The target is a DUF3347 domain-containing protein from Flavobacteriaceae: MRKTILTFLFVTCCISMNAQSTIDRATIKSSPDQVAEFCMEDIKLLSENFNQITDKQVKALYNLFEIKYTALSKDLTEKELTDLTNSIKERTKIVLGDDLYIEVSQNQDLFYRITGLAYLAQE

The starting binder is an antibody Fv: VH: QVQLVQSGAEVQKPGASVKVSCKASGYNFREGAMNWVRQATGQGLEWMGWMEDSIDEEGYAQKFQGRVTLTRNTSISTAYMELTSLRSEDTAVYYCATPPGKYGYLKALMGYWGQGTLVTVSS VL: DIQLTQSPSSLSASVGDSVTITCRASQGIGNELAWYQQRPGKVPEVLIYAASNLQSGVPSRFSGSGSGTDFTLTISSLQPEDVATYYCQKYLGTTATFGQGTRLEIK

The two are predicted to dock like this:
């Protein structure tokens, strides 16, 4: 069951620009002390959309997102950014398993956000 | 700047145990895995294992399974490697090594190395 | 465990030469292979990751290639400071493995 407040936000998400928006790269680079907050927001979005994600998977995903945002807070070449996003994508598949990974990948905006693929389009 | 500082040289008898420490500074300990590698005099590098605190994961080389234990105290940014049932062929320099934060997704990319700890096992 | 075998075990070459060191994995590892240099009396340093990506600050005379099971490290225009032992290392999966090393000497 989605929480009433979060359900309201996601029901209005068709007009809400913050629900699944990728965090701007400049914001990440200027706020390296906020990596934990960025990770928690990714987890929140995943948990709200996929209630079958277990606590063990959440812990693993949090640590994976910490690696992602820590790297994104630094200067990366185009090749390094590509390598990072491919690694995050593959590890996300391992953590979620094939079936759930496919379901998550069908939510394209969320998938691009949590894997970091959105940053390849911006570069 | 990132620095890994290891505990001092050890002399042990066969059958004993040794515990080597590795203190990290200038580095968020949760950004990557700590690897342990040893090198006997005039010999090659031998990977022993790694531990990543952020996702509570670890891996050991088959050769050391059952004899090596990797632990961490994240409040003082220190990793530990304990090797039990020591033999003369365990005489080696023991290194801790970790990827920098930008390469945390590679886990076993050993960009930063400690200075090494000589462990001598003799009767 | 996946084993890595380097060839040759040692070699001697002259300044200016081009040398090639190979690394063969017992099973496919994609491109998850790194190359390290260990100069005498020093700690190892990473040269190349992902089989072909040069680490920042490493001279362009070092290059890597390969995927799957067969990998090469090439040093063009060998310099005196390249005297070292070179190691390949796989990091695929939950374990890592080093090759046995290749000792390079300068004539």
């Amino acid at each position: 069951m989605r929480k009433t407040i979060l359900t309201f936000l996601f029901v209005t998400c068709c007009i809400s620009m913050n629900a699944q928006s990728t965090i701007d790269r400049a914001t990440i680079k200027s706020s390296p002390d906020q990596v934990a907050e960025f990770c928690m927001e990714d987890i929140k979005l995943l948990s709200e959309n996929f209630n079958q994600i277990t606590d063990k998977q959440v812990k693993a995903l949090y640590n994976l997102f910490e690696i992602k945002y820590t790297a994104l807070s630094k200067d990366l070449t185009e090749k390094e950014l590509t390598d990072l996003t491919n690694s995050i994508k593959e590890r996300t598949k391992i953590v979620l398993g094939d079936d759930l990974y496919i379901e998550v990948s069908q939510n394209q905006d969320l998938f691009y956000r949590i894997t970091g693929l959105a940053y390849l389009a911006q570069e | 700047q990132v620095q890994l500082v290891q505990s001092g040289a050890e002399v042990q008898k066969p059958g004993a145990s040794v515990k080597v420490s590795c203190k990290a500074s200038g580095y968020n300990f949760r950004e990557g895995a700590m690897n342990w590698v040893r090198q006997a005099t005039g010999q090659g590098l031998e990977w022993m294992g790694w531990m990543e605190d952020s996702i509570d994961e670890e891996g050991y080389a088959q050769k050391f399974q059952g004899r090596v234990t990797l632990t961490r105290n994240t409040s003082i940014s220190t990793a530990y490697m304990e090797l039990t049932s020591l033999r003369s062929e365990d005489t080696a320099v023991y290194y801790c090594a970790t990827p920098p934060g930008k390469y945390g997704y590679l886990k076993a990319l050993m960009g930063y190395w400690g200075q090494g700890t000589l462990v001598t096992v003799s009767s | 465990d996946i084993q890595l075998t380097q060839s040759p075990s040692s070699l001697s070459a002259s300044v200016g030469d081009s040398v090639t060191i190979t690394c063969r994995a017992s099973q496919g590892i994609g491109n998850e292979l790194a190359w390290y240099q260990q100069r005498p009396g020093k700690v190892p340093e990473v040269l190349i990751y992902a089989a072909s990506n040069l680490q920042s600050g490493v001279p362009s005379r070092f290059s890597g290639s390969g995927s799957g099971t067969d990998f090469t490290l090439t040093i063009s225009s060998l310099q005196p400071e390249d005297v070292a032992t070179y190691y390949c290392q796989k990091y695929l999966g939950t374990t890592a493995t080093f090759g046995q090393g290749t000792r390079l000497e300068i004539k």

The site is mostly helical. At the start, heavy-chain CDR-H1 and CDR-H2 rest on the target's T70 and N63, while CDR-H3 reaches from K74 past the acidic E80 and D83 to R91. Binder residues carry HC or LC for the heavy or light chain and are numbered sequentially along each; unprefixed residues belong to the target. All structures and effects come from computation, not experiment.

What does HC Y103F do to the strength of the complex? It is predicted to strengthen it. This CDR-H3 ring gives up its hydrogen bond to E80 but still packs there, suggesting that the ring matters more than the hydroxyl. The mutant becomes the incumbent, the best design so far, on which the next trial builds.

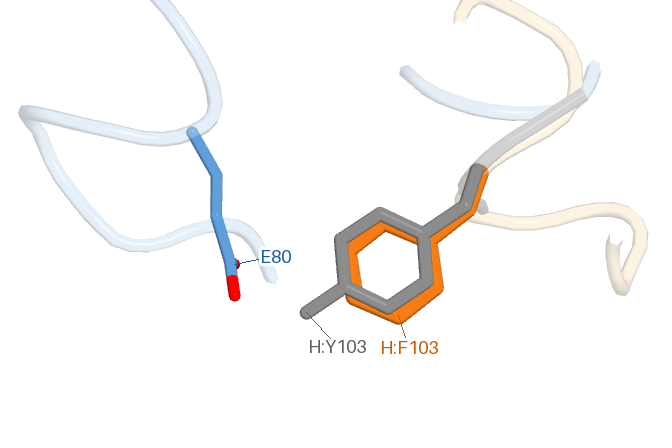
HC Y103F beside target E80, with the old side chain gray, the new one orange and target residues blue. In every panel, a dashed line is a polar contact in that particular model; the text goes by what most predictions agree on, which may be fewer bonds.

Should HC E31D+S54V be avoided? No, predicted binding rises, and both are kept. In CDR-H2, HC V54 packs against L64 and R91, where serine met N63 and L64. In CDR-H1, HC D31 packs on E66 and I67, though it brings like charges together at E66. Valine plausibly suits the greasy L64, but neither mutation is tested alone.

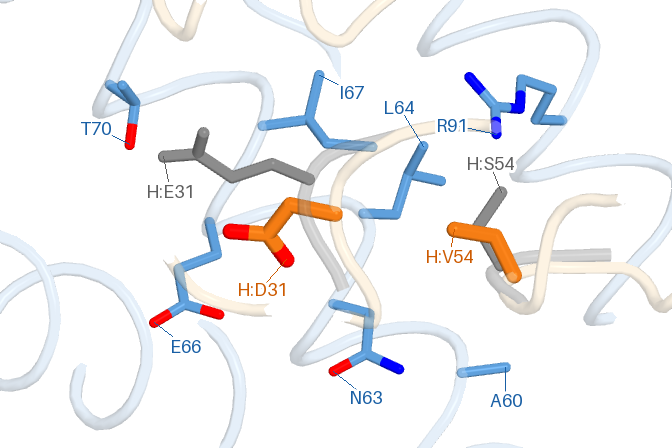
HC E31D+S54V with target N63, L64, E66, I67 and R91.

What is HC G101S likely to do to binding? It is predicted to enhance it, and is kept. The CDR-H3 glycine grazes T70 and A71, the serine T70 and K74, which explains little. An unfavorable approach of LC E32 to D83 also disappears, which may help.

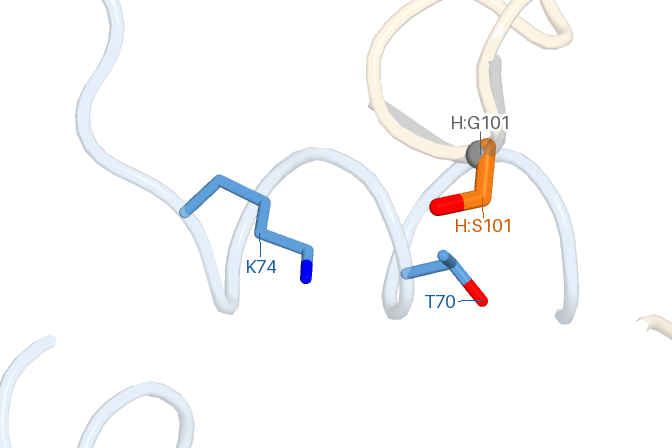
HC G101S near target T70 and K74.

In what direction, if any, would HC L106Y move binding? Downward, by prediction, so the incumbent stays. The CDR-H3 leucine has no lasting contact, whereas tyrosine packs and hydrogen-bonds with D83. Neighboring HC Y105 loses S87, however, so the two rings may compete in this pose.

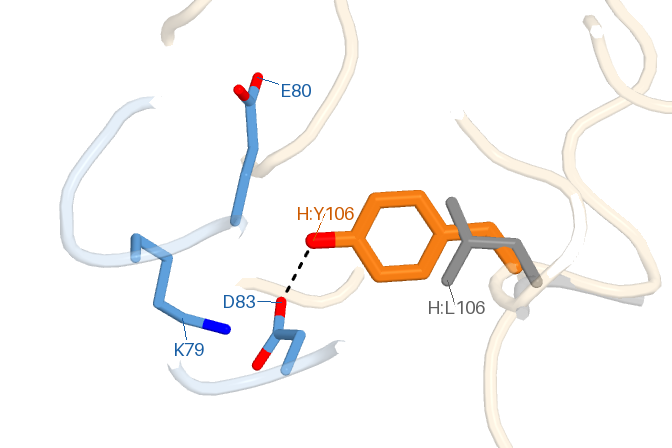
HC L106Y with target K79, E80 and D83.

What happens to binding when the binder carries HC Y105N+L106Y+K107I? Predicted binding improves, and all three carry forward. The pose shifts: HC N105 lies against D83, N86 and S87, and HC Y106 hydrogen-bonds to N86 and packs on E90. HC I107 replaces a lysine near the like-charged R91, packing on E90 and R91 and bonding to E90 through the backbone. HC D31 also leaves E66. Since tyrosine at HC 106 hurts alone, its value seems to depend on its neighbors.

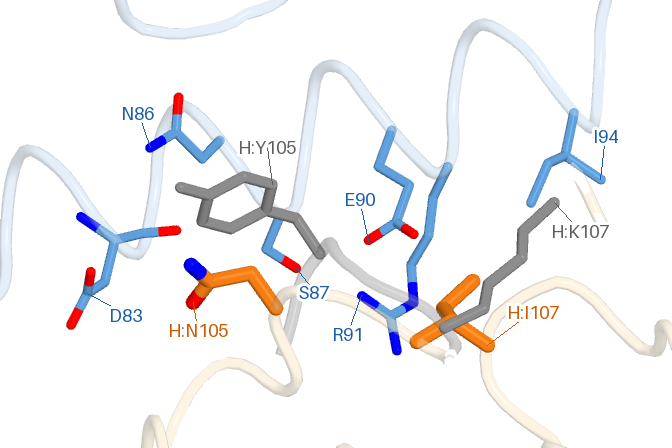
HC Y105N+K107I with target D83, N86, S87, E90 and R91, the old binder overlaid on the new pose.

What does HC F103I+G104N+N105V do to the strength of the complex? It weakens it in the model, and the set is dropped. HC F103 spans A71, E80, D83 and L84, while isoleucine reaches only L76 and E80. HC N104 loses glycine's backbone hydrogen bond to R91, although HC V105 forms backbone bonds to S87 and R91. The salt bridge from HC K102 to E80 also breaks. No single mutation can be blamed.

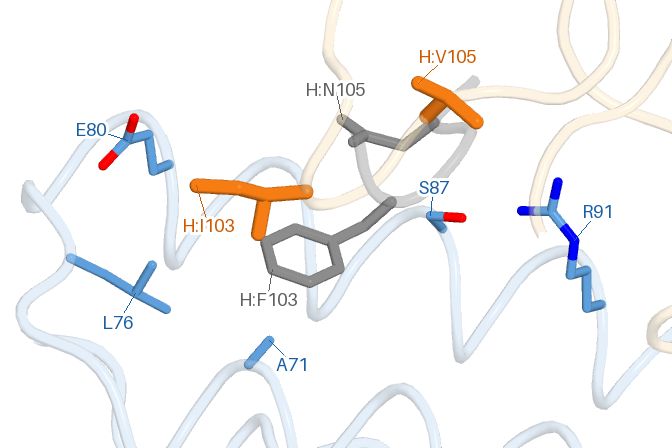
HC F103I+N105V with target A71, L76, E80, S87 and R91, the old binder overlaid on the new pose.

Should HC G104D be avoided? Yes, predicted binding drops sharply. Aspartate merely brushes D83, and both the backbone bond to R91 and the HC K102 salt bridge vanish. Asparagine here accompanies the same losses, so the loop probably needs glycine's small size or flexibility.

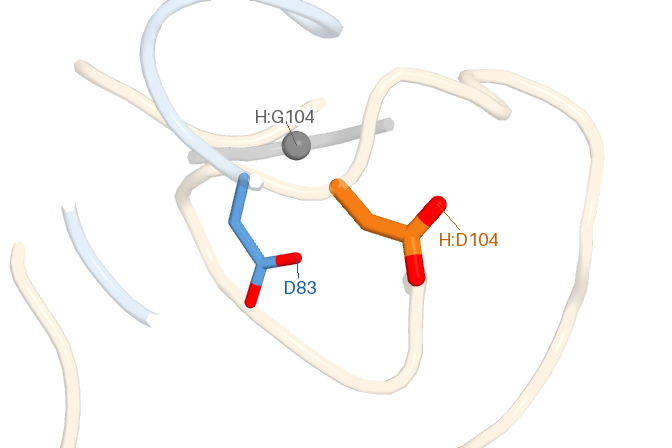
HC G104D near target D83, the old binder overlaid on the new pose.

What is HC N105Y likely to do to binding? It is predicted to diminish it greatly, so asparagine stays. The restored tyrosine meets the same D83, N86 and S87, but HC Y106 loses N86 and HC K102 no longer packs on E80. Again, adjacent tyrosines seem to obstruct each other.

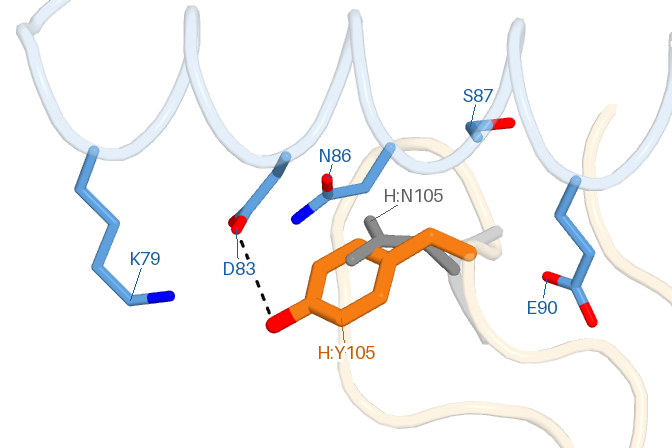
HC N105Y with target D83, N86, S87 and E90.

In what direction, if any, would HC I107K move binding? Predicted binding stays about level, and the incumbent stands. Lysine gives up isoleucine's contacts with E90 and R91 and only skims I94. New hydrogen bonds from HC F103 to R91 and HC N105 to D83 may compensate. Isoleucine thus looks dispensable.

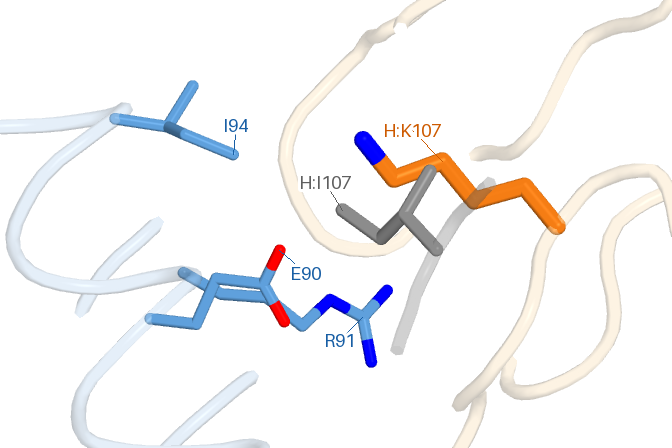
HC I107K with target E90, R91 and I94.

What happens to binding when the binder carries HC V54Y+Y106R+I107L? Predicted binding deteriorates severely, and the set is discarded. The old residues hold N63, L64, I67, N86, E90 and R91. The mutant cannot be placed reliably, so there are no new contacts to explain the loss.

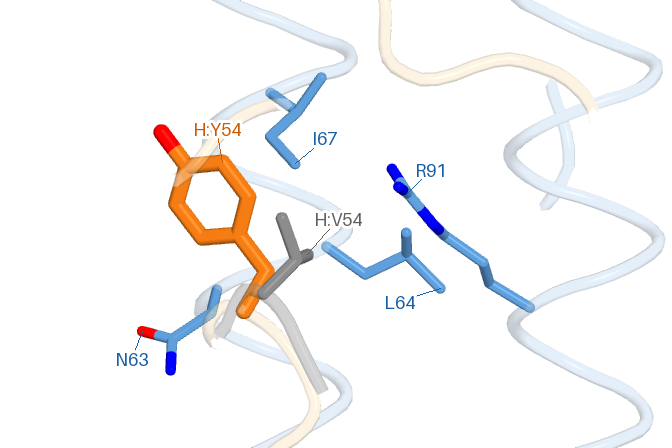
HC V54Y with target N63, L64, I67 and R91.

What does HC R30K+Y106F do to the strength of the complex? It is computed to weaken it, so neither is kept. In CDR-H1, lysine loses arginine's faint contact with N63 and E66. HC F106 still packs on N86 and E90 but cannot hydrogen-bond to N86. This hydroxyl may be useful, though the pair does not isolate it.

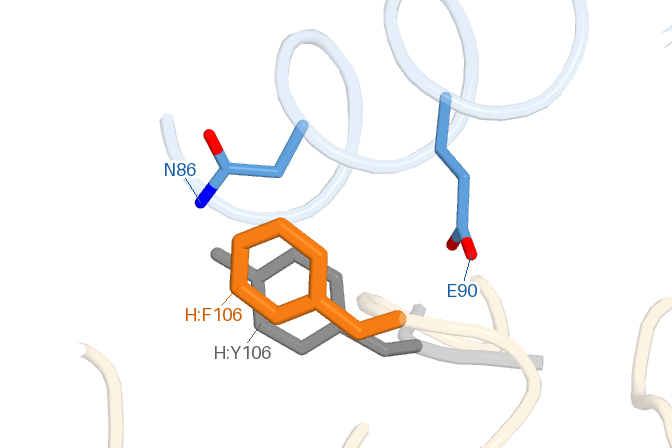
HC Y106F with target N86 and E90.

Should HC F103V+N105Y+A108I be avoided? Yes, predicted binding falls steeply. HC V103 only grazes E80 and L84, HC Y105 keeps just D83, and HC I108 scarcely reaches E90, where alanine makes no stable contact. The HC K102 salt bridge goes too. Valine is probably too small to replace the ring, but HC N105Y is damaging even alone.

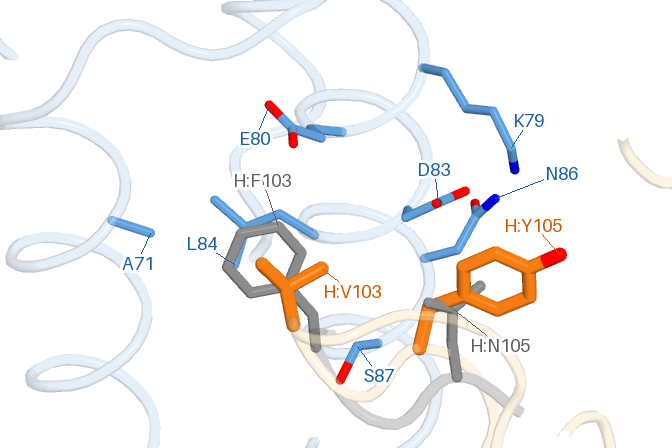
HC F103V+N105Y with target A71, E80, D83, L84, N86 and S87.

What is HC V54F+E57F+Y106N likely to do to binding? It is predicted to diminish it greatly, and the incumbent stays. In CDR-H2, HC F57 extends glutamate's contact with I94 to K56, A60 and V95. But HC F54 loses valine's hold on N63, HC N106 loses N86 and E90, and HC I55 leaves I94. The added hydrophobic contact apparently cannot offset these losses.

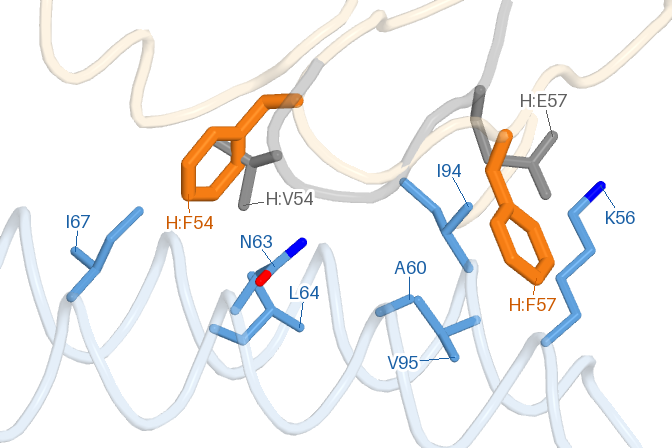
HC V54F+E57F with target K56, A60, N63, L64, I67, I94 and V95.

In what direction, if any, would HC E52D move binding? Upward, by prediction, making this the incumbent. The shorter CDR-H2 acid keeps its salt bridge with R91 but no longer packs against it. The backbone bond to R91 passes from HC G104 to HC F103. Aspartate may position the arginine better, though the contacts do not settle this.

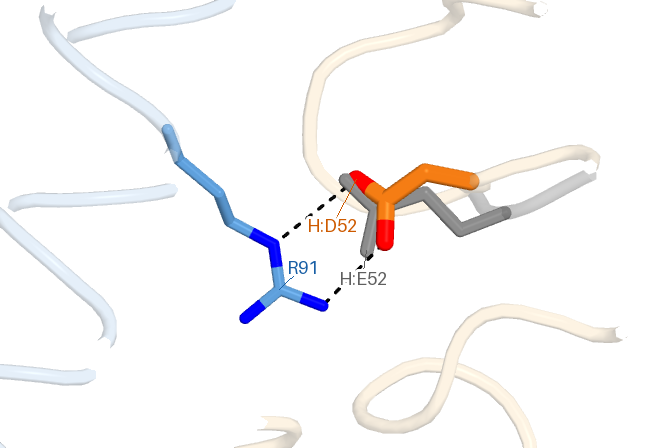
HC E52D with target R91.

What happens to binding when the binder carries HC V54F+D56E+K102N? Predicted binding deteriorates sharply, so none is kept. HC E56 gains a salt bridge to K59, where aspartate has no firm contact. HC N102, however, loses lysine's bridge to E80, and HC F54 stops packing on N63 and L64. Either loss could outweigh the new charge pair.

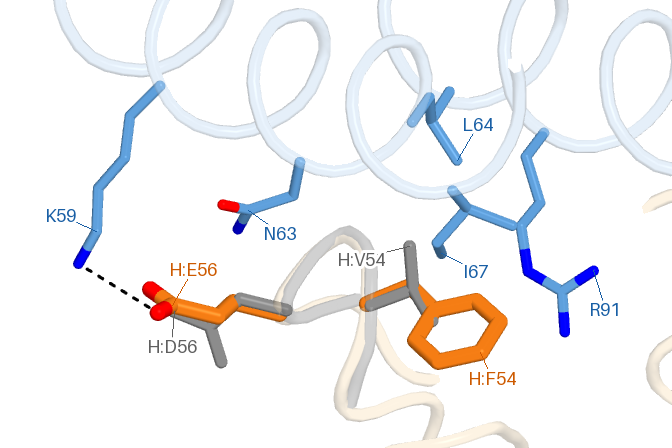
HC V54F+D56E with target K59, N63, L64, I67 and R91.

What does HC A33Y do to the strength of the complex? It is predicted to weaken it greatly, so alanine stays. This CDR-H1 position goes from brushing R91 to packing on R91 and I94. Yet HC D31 and HC F103 lose their backbone bonds to R91, suggesting that the ring crowds the arginine's surroundings.

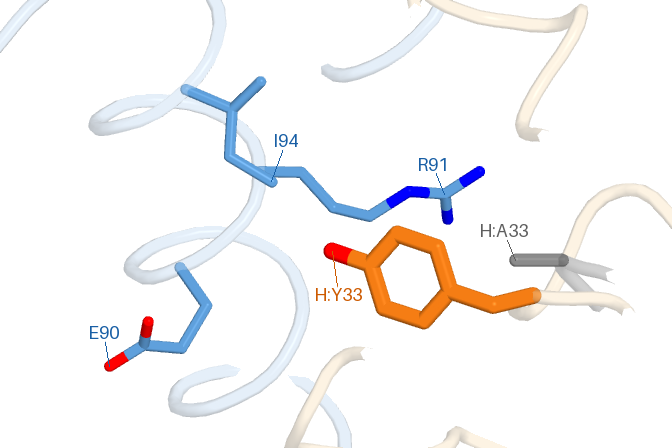
HC A33Y with target E90, R91 and I94.

Should HC Y106E be avoided? Yes, predicted binding drops. Glutamate makes only a backbone hydrogen bond to E90, losing tyrosine's packing and its bond to N86. An acid probably suits this already acidic patch poorly.

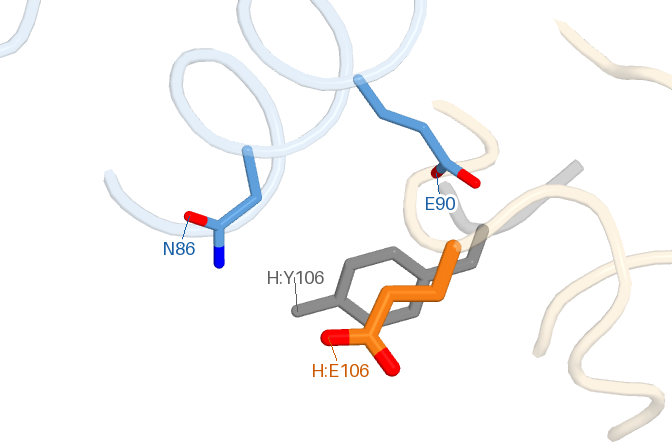
HC Y106E with target N86 and E90.

The best design carries HC E31D+E52D+S54V+G101S+Y103F+Y105N+L106Y+K107I and is predicted to bind far better than the start: VH: QVQLVQSGAEVQKPGASVKVSCKASGYNFRDGAMNWVRQATGQGLEWMGWMDDVIDEEGYAQKFQGRVTLTRNTSISTAYMELTSLRSEDTAVYYCATPPSKFGNYIALMGYWGQGTLVTVSS VL: DIQLTQSPSSLSASVGDSVTITCRASQGIGNELAWYQQRPGKVPEVLIYAASNLQSGVPSRFSGSGSGTDFTLTISSLQPEDVATYYCQKYLGTTATFGQGTRLEIK

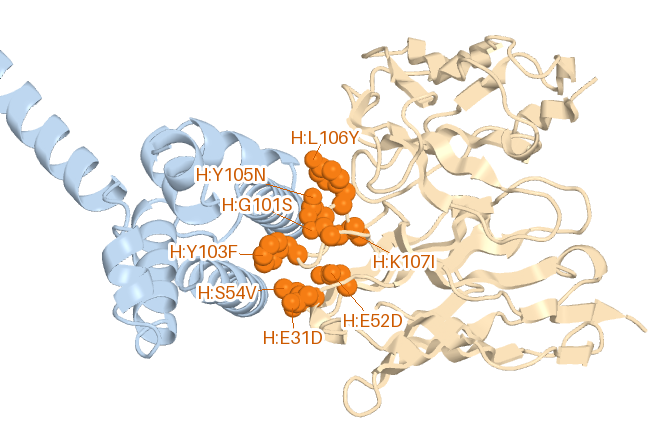
The final complex, target pale blue and binder pale orange, with side chains that differ from the start as orange spheres.

The predictions favor a heavy chain that surrounds R91, with a short acid at HC 52 and backbone hydrogen bonds from HC 31 and HC 103. The hydrophobic patches call for nonpolar partners: valine at HC 54 against L64 and I67, with HC W50 and HC I55 on I94. Along the acidic stretch, the favored pattern is lysine at HC 102 for E80, phenylalanine at HC 103 across A71 and L84, glycine at HC 104, a compact asparagine at HC 105, and tyrosine at HC 106 for N86 and E90. Serine is preferred to glycine at HC 101, while HC 107 accepts isoleucine or lysine.

The predictions discourage tyrosine at HC 33, tyrosines at both HC 105 and HC 106, and acids at HC 104 or HC 106. Aromatics at HC 54 and smaller residues at HC 103 also fare poorly, though only combinations test them. Here a new contact often fails to pay when it disturbs those around it.